User: A threonine near the start of a helix, its hydroxyl and backbone both open to hydrogen bonding, marks this site on the antitoxin Xre/MbcA/ParS-like toxin-binding domain-containing protein from Microbacterium.

The target is: MAPSRQADLVRHLTSVLGPTLVSTLAGSKDTHAAIAWGTEDGPHADADAIRRLECAEAAWRKVSDAEGPDVARLWFIGANPWLADSTAVTAIREGRFDEVAGAAQALVDGSFSG

The starting 94-residue minibinder is: SEEALLMMAIHLETAQMRSKGGLSKSQRESFPDFLDEMVEVLNEMKKAGDPSIEPETADEMMKLAKELRAAVKNGENFADLLEKLKNKFDKVLN

Predicted complex (target, then binder):
């Protein structure tokens, strides 16, 4: 991924989710990794980290568009029955991207009907 | 465990992002309970000799969590205490 695209992705996610959550979503135990990735001369995130963050971005947009940013932040860290009671954070770290997309869609569908 | 520390750090961070506009009534009610659970978890980790955290550091974090709980319940400014506690988690996790 081009460095400016990585920096834009990471800076956006960090601004809405916070650097600890973004670093964790990407699979890092360094809670400052997101800050480093958000700089143009910083380290490059690996392909798995980028895939995780792209999944998180798509889920963020879906949930926050439907319910607002505060609900979307809490959605990432709560146990989710659509994810076998895993959190979205855990599922994303494990590469369960289709499940996460489905869980985000289920929330959107449920908010419309309920 | 290391996962428990990480999830607690994320919860603190989420509270920091909300606290820019202050805590809602619901959050003021529930955040002290989260801090009580944090103290319980840290104490159990210390008693179990969990290698994720040194006992002295767990004691410092429990003290900060109790101070933060009091500040939240008393309607005091808590942003500095929240940041100090979050920084302790960051140090332990990194």
């Amino acid at each position: 991924m081009a460095p400016s695209r990585q920096a834009d992705l990471v800076r956006h996610l960090t601004s809405v989710l916070g650097p600890t959550l973004v670093s964790t979503l990407a699979g890092s135990k360094d809670t400052h990794a997101a800050i480093a990735w958000g700089t143009e001369d910083g380290p490059h995130a690996d392909a798995d980290a980028i895939r995780r963050l792209e999944c998180a971005e798509a889920a963020w947009r879906k949930v926050s568009d439907a319910e607002g940013p505060d609900v979307a932040r809490l959605w990432f860290i709560g146990a989710n029955p659509w994810l076998a009671d895993s959190t979205a954070v855990t599922a994303i770290r494990e590469g369960r991207f289709d499940e996460v997309a489905g869980a985000a869609q289920a929330l959107v569908d449920g908010s419309f009907s309920g | 465990s290391e996962e428990a520390l990480l999830m607690m750090a994320i919860h603190l961070e989420t509270a920091q992002m909300r606290s820019k506009g202050g805590l809602s009534k619901s959050q003021r009610e529930s955040f002290p309970d989260f801090l009580d659970e944090m103290v319980e978890v840290l104490n159990e980790m210390k008693k179990a000799g969990d290698p994720s955290i040194e006992p002295e550091t767990a004691d410092e974090m429990m003290k900060l969590a109790k101070e933060l709980r009091a500040a939240v319940k008393n309607g005091e400014n808590f942003a500095d205490l929240l940041e100090k506690l979050k920084n302790k988690f960051d140090k332990v996790l990194n």

How do they meet?

Expert: All structures and outcomes here are computed predictions, untested by experiment. The binder's first helix lies across that threonine, the target's Thr20, and its fourth helix reaches the target's Thr20 and Thr31. Each variant is built on and compared with the incumbent, the best design so far.

User: What does Glu13Tyr do?

Expert: Glu13, in the binder's first helix, rests against target Gly18, Pro19 and Thr20, hydrogen bonding to the Thr20 side chain and the backbone of Thr20 and Leu21. The variant scores far below the start. It has no reliable placement, perhaps because tyrosine cannot imitate a carboxylate capping the amide groups at a helix's start.

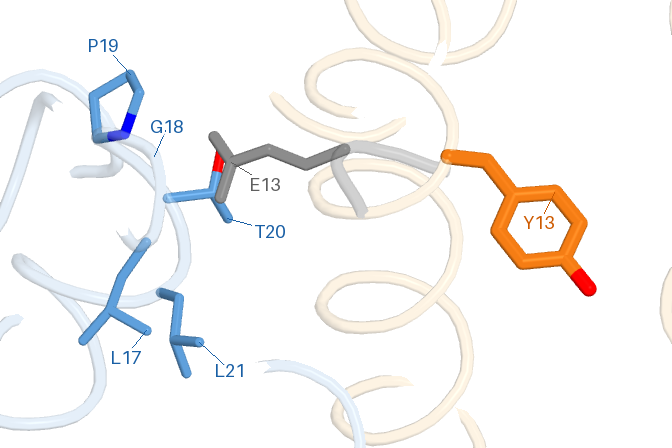
Glu13Tyr overlaid on the earlier pose near target Thr20 and Leu21, with the old side chain gray, the new one orange and target residues blue. These views use one predicted model apiece and draw its polar contacts as dashes; only those that persist from model to model count as bonds in the text.

User: And Glu13Arg?

Expert: This reverses the charge facing target Thr20 and Leu21, and is expected to reduce affinity greatly. No dependable pose emerges; a positive group probably suits the positive end of a helix poorly.

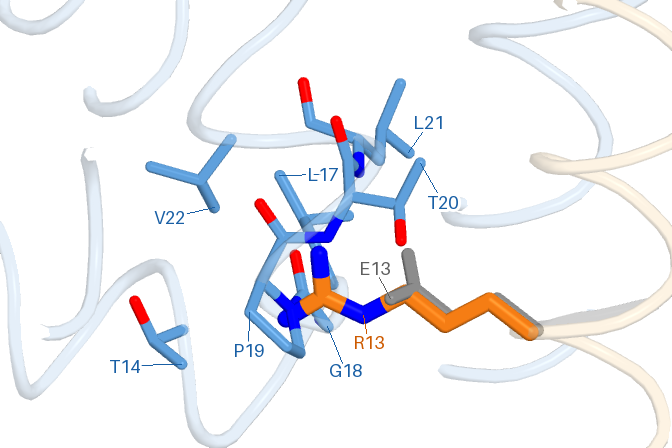
Glu13Arg overlaid on the earlier pose near target Gly18, Thr20 and Leu21.

User: What about Ile10Ser/His11Trp?

Expert: In the first helix, Ile10 touches target Thr20, Leu21 and Thr24, while His11 meets target Ile77. The pair scores below the incumbent. Ser10 keeps Leu21 and hydrogen bonds to Thr24, and Trp11 stays on Ile77. Lost hydrophobic bulk at position 10 may be responsible, though the mutations are not separated.

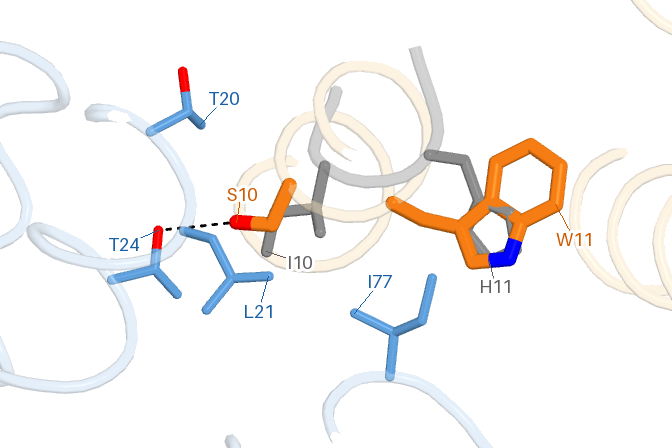
Ile10Ser/His11Trp with target Thr20, Leu21, Thr24 and Ile77.

User: How does Glu13His fare?

Expert: With histidine replacing the glutamate bonded to target Thr20 and Leu21, this is expected to be a much weaker binder. Its placement is uncertain. Histidine can hydrogen bond, but presumably cannot stand in for the negative charge.

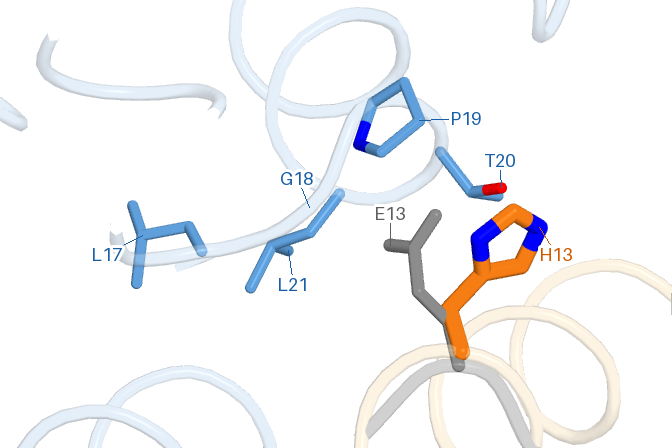
Glu13His overlaid on the earlier pose near target Pro19, Thr20 and Leu21.

User: What happens with Glu2Arg/Thr14Asn?

Expert: Both lie in the first helix, where Glu2 forms a salt bridge with target Lys29 and Thr14 only grazes target Arg73, Leu74 and Ile77. The variant scores above the start and becomes the incumbent. Arg2 hydrogen bonds to the Lys29 backbone, while Asn14 bonds to Arg73 and lies against it and Leu74. Asparagine's longer polar reach plausibly helps, but either mutation could supply the gain.

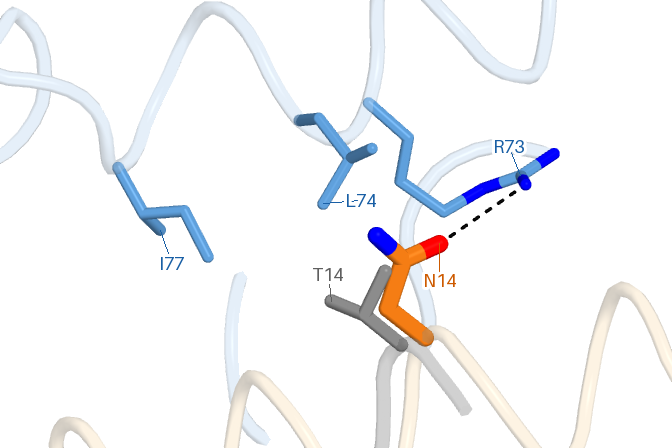
Thr14Asn with target Arg73, Leu74 and Ile77.

User: And Met17Phe?

Expert: Met17, farther along that helix, contacts target Val16, Leu17, Gly18 and Arg73. The mutation is expected to enhance affinity and is carried forward. Phe17 keeps those partners and adds target Ser15, while binder Asn14 gains target Ile77 and a bond to the Arg73 backbone. A broad, rigid ring probably covers this patch better than a flexible chain.

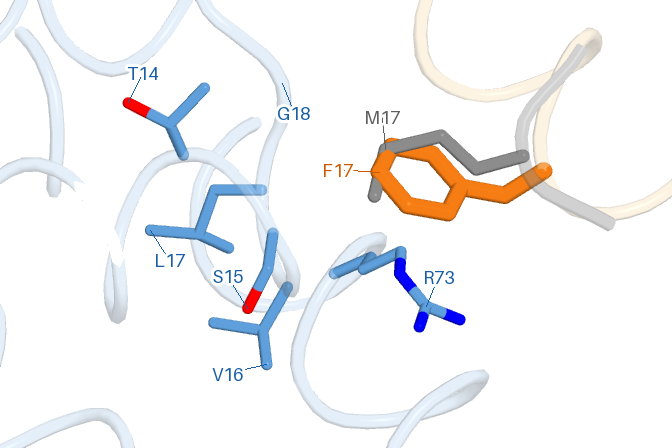
Met17Phe with target Ser15, Val16, Leu17, Gly18 and Arg73.

User: What about Thr57Val/Asp80Pro?

Expert: These positions, in the third and fourth helices, have no lasting contact with the target. The variant scores about level with the incumbent, which stays. Neither new residue engages the target. Binder Arg18 loses its salt bridge to target Asp70, apparently at little cost.

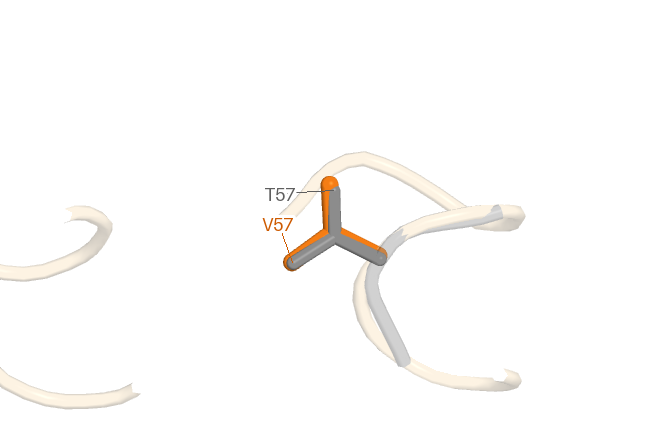
Thr57Val, with no target residue near enough to show.

User: What does Phe17Asn/Lys86Thr do?

Expert: Phe17 covers target Ser15 through Gly18 and Arg73, and Lys86, in the fourth helix, hydrogen bonds to target Thr20. This pair is expected to reduce affinity sharply. Neither replacement holds a contact, and binder Glu13 slips off target Gly18 and Pro19. Both side chains may simply be too small to reach.

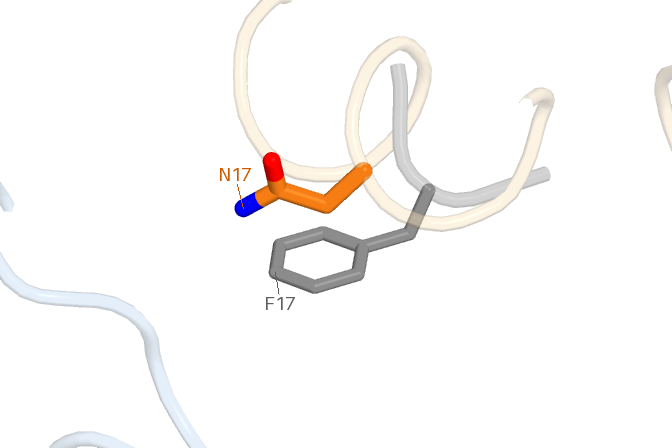
Phe17Asn, with the old binder overlaid on the new pose and no target residue near enough to show.

User: And Ser19Ala/Glu44Lys?

Expert: Ser19 in the first helix and Glu44 in the second make no consistent target contact. Predicted affinity is essentially unchanged, and the pair is not kept. The replacements also stay clear, and the bridge from binder Arg18 to target Asp70 again disappears, suggesting it is dispensable.

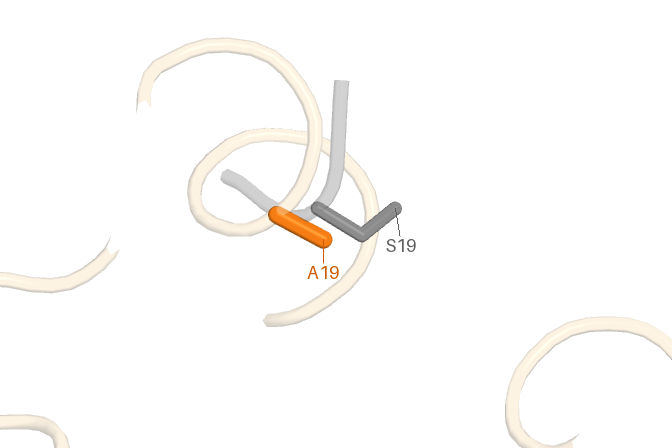
Ser19Ala, with no target residue near enough to show.

User: How does Arg2Met/Glu13Met fare?

Expert: Arg2 bonds to the backbone of target Lys29, and Glu13 to target Thr20 and Leu21. The variant scores far below the incumbent. No trustworthy pose is found. Methionine cannot supply those bonds, and the earlier position 13 variants suggest that losing the glutamate is enough.

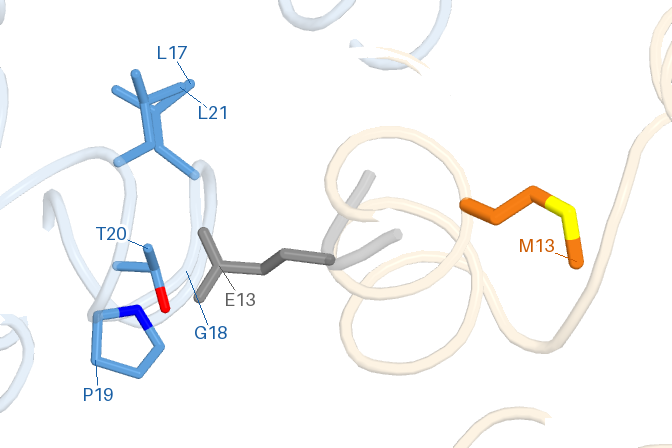
Glu13Met overlaid on the earlier pose near target Gly18, Thr20 and Leu21.

User: What about Leu6Phe/Ile10Val?

Expert: Leu6, in the first helix, leans on target Thr24, and Ile10 on target Thr20, Leu21 and Thr24. The result is expected to be a weaker binder. Phe6 spreads over target Thr20, Thr24, Lys29 and Thr31, but Val10 lacks the Thr24 contact and binder Phe17 loses target Ser15. The added ring may not compensate for thinner packing at the center.

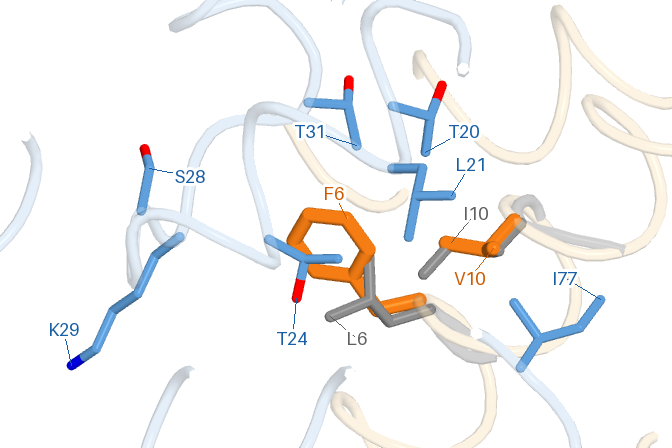
Leu6Phe/Ile10Val with target Thr20, Leu21, Thr24, Lys29 and Thr31.

User: And Ile10Leu/Arg18Gln?

Expert: Ile10 has those same partners, and Arg18, in the first helix, pairs with target Asp70. This variant scores above the incumbent and replaces it. Leu10 keeps target Thr20 and Leu21 and trades Thr24 for Ile77, while Gln18 merely brushes target Arg73. Binder Met7 now meets Ile77, and binder Lys86 settles against Thr20. Better hydrophobic packing is a plausible cause, although neither mutation is tested alone.

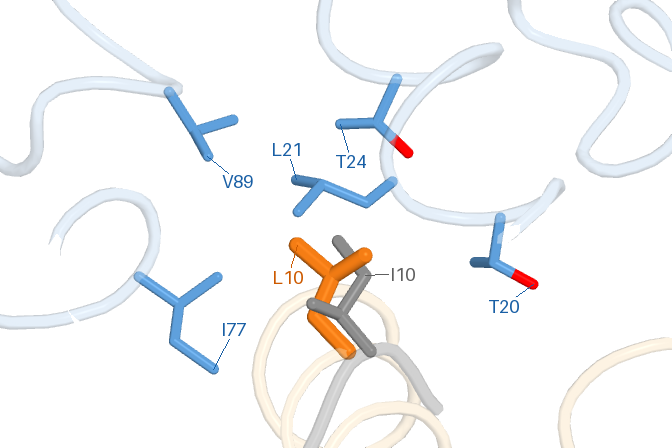
Ile10Leu with target Thr20, Leu21, Thr24, Ile77 and Val89.

User: What happens with His11Lys/Asp90Gln?

Expert: His11 touches target Ile77, and Asp90, in the fourth helix, touches target His32. Together the mutations are expected to reduce affinity. Gln90 hydrogen bonds to target Thr20 and Thr31, but Lys11 scarcely reaches Ile77. The binder also loses Met7's contact with Ile77, Asn14's bond to target Arg73 and Lys86's bond to Thr20, which may outweigh the gains.

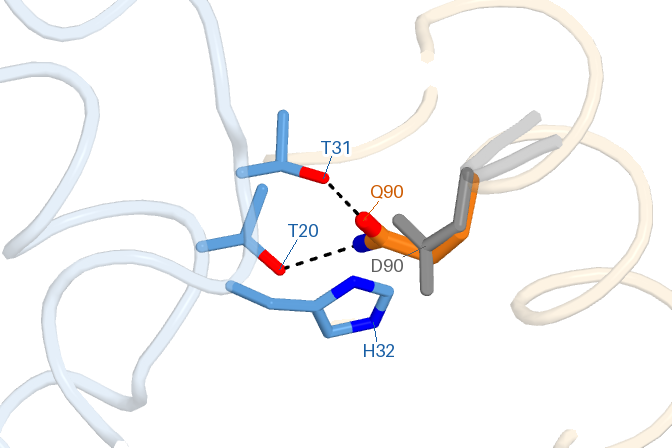
Asp90Gln with target Thr20, Thr31 and His32.

User: What does Leu10Ala/Phe17Tyr do?

Expert: Leu10 sits against target Thr20, Leu21 and Ile77, and Phe17 against target Ser15 through Gly18 and Arg73. The variant scores far below the incumbent. Ala10 retains only Leu21, and Tyr17 only Ser15. Alanine probably leaves a gap, and the added hydroxyl may displace the ring.

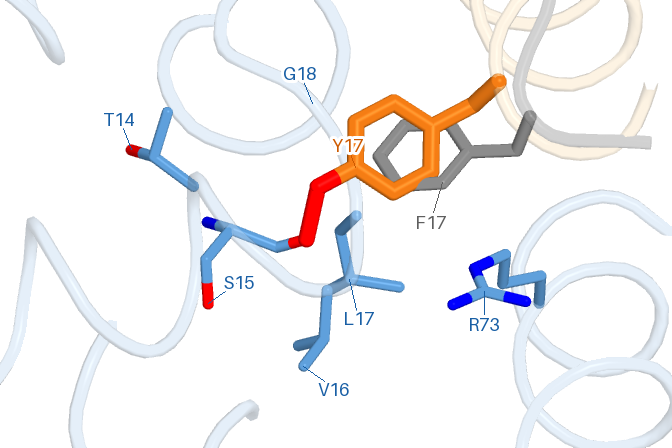
Phe17Tyr with target Ser15, Val16, Leu17 and Arg73.

User: And Lys63Glu/Lys86Ile?

Expert: Lys63, in the third helix, has no stable target partner, whereas Lys86 touches and hydrogen bonds to target Thr20. A weaker binder is expected. Neither new residue engages the target, and binder Glu13 loses its bonds to the backbone of target Thr20 and Leu21. Lys86 may therefore help position the glutamate.

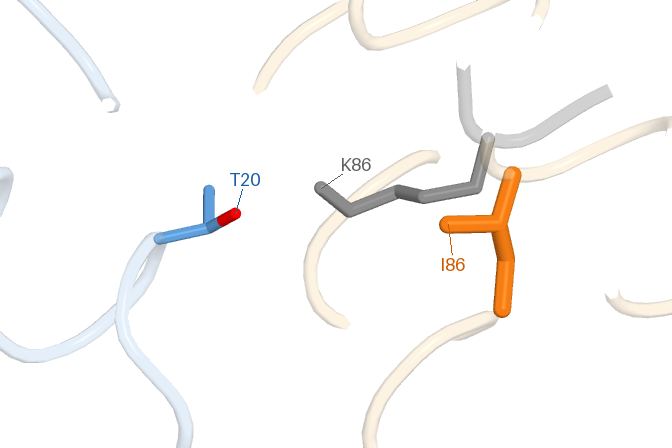
Lys86Ile with target Thr20.

User: How does Phe17Leu/Leu93Tyr fare?

Expert: Phe17 spans target Ser15 through Gly18 and Arg73, and Leu93, in the fourth helix, meets target Thr31. The pair scores below the incumbent. Tyr93 keeps Thr31, but the new leucine reaches only target Leu17 and Arg73, and binder Arg2 loses its bond to target Lys29. Reduced coverage at position 17 seems the likelier cause.

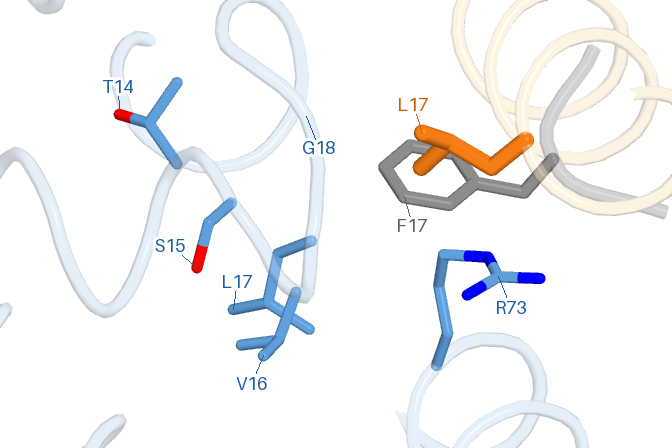
Phe17Leu with target Val16, Leu17, Gly18 and Arg73.

User: What about Phe17Asp?

Expert: Exchanging the ring on that same patch for a carboxylate is expected to reduce affinity greatly. Asp17 forms a salt bridge with target Arg73 but abandons the rest. Binder Lys86 lets go of target Thr20, and binder Glu13 of the target's Leu21 backbone. Charge pairing apparently cannot replace the ring's packing.

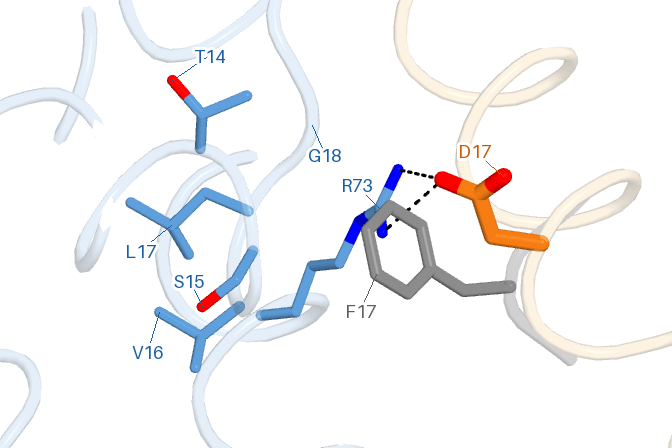
Phe17Asp with target Ser15, Leu17, Gly18 and Arg73.

User: Which design is best overall?

Expert: The one carrying Glu2Arg/Ile10Leu/Thr14Asn/Met17Phe/Arg18Gln, which scores far above the start and has a confidently predicted interface.

Its sequence is: SREALLMMALHLENAQFQSKGGLSKSQRESFPDFLDEMVEVLNEMKKAGDPSIEPETADEMMKLAKELRAAVKNGENFADLLEKLKNKFDKVLN

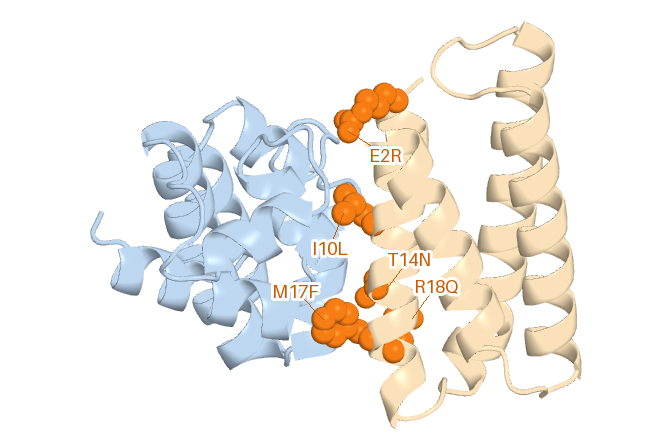
The final complex, with the target pale blue, the binder pale orange and side chains that differ from the start as orange spheres.

User: What does this target want from a binder?

Expert: The predictions favor glutamate at binder position 13, capping the target helix at Thr20 and Leu21, and phenylalanine at 17, covering target Ser15 through Gly18 and Arg73. Single mutations support both choices.

Paired mutations point less firmly to leucine at 10 against target Leu21 and Ile77, lysine at 86 beside target Thr20, and asparagine at 14 with arginine at 2, hydrogen bonding to target Arg73 and Lys29 respectively. The salt bridge to target Asp70 appears optional.

The predictions disfavor replacing Glu13, shrinking position 10, shortening Lys86, or putting a smaller or more polar residue in place of Phe17, even one that gains a salt bridge.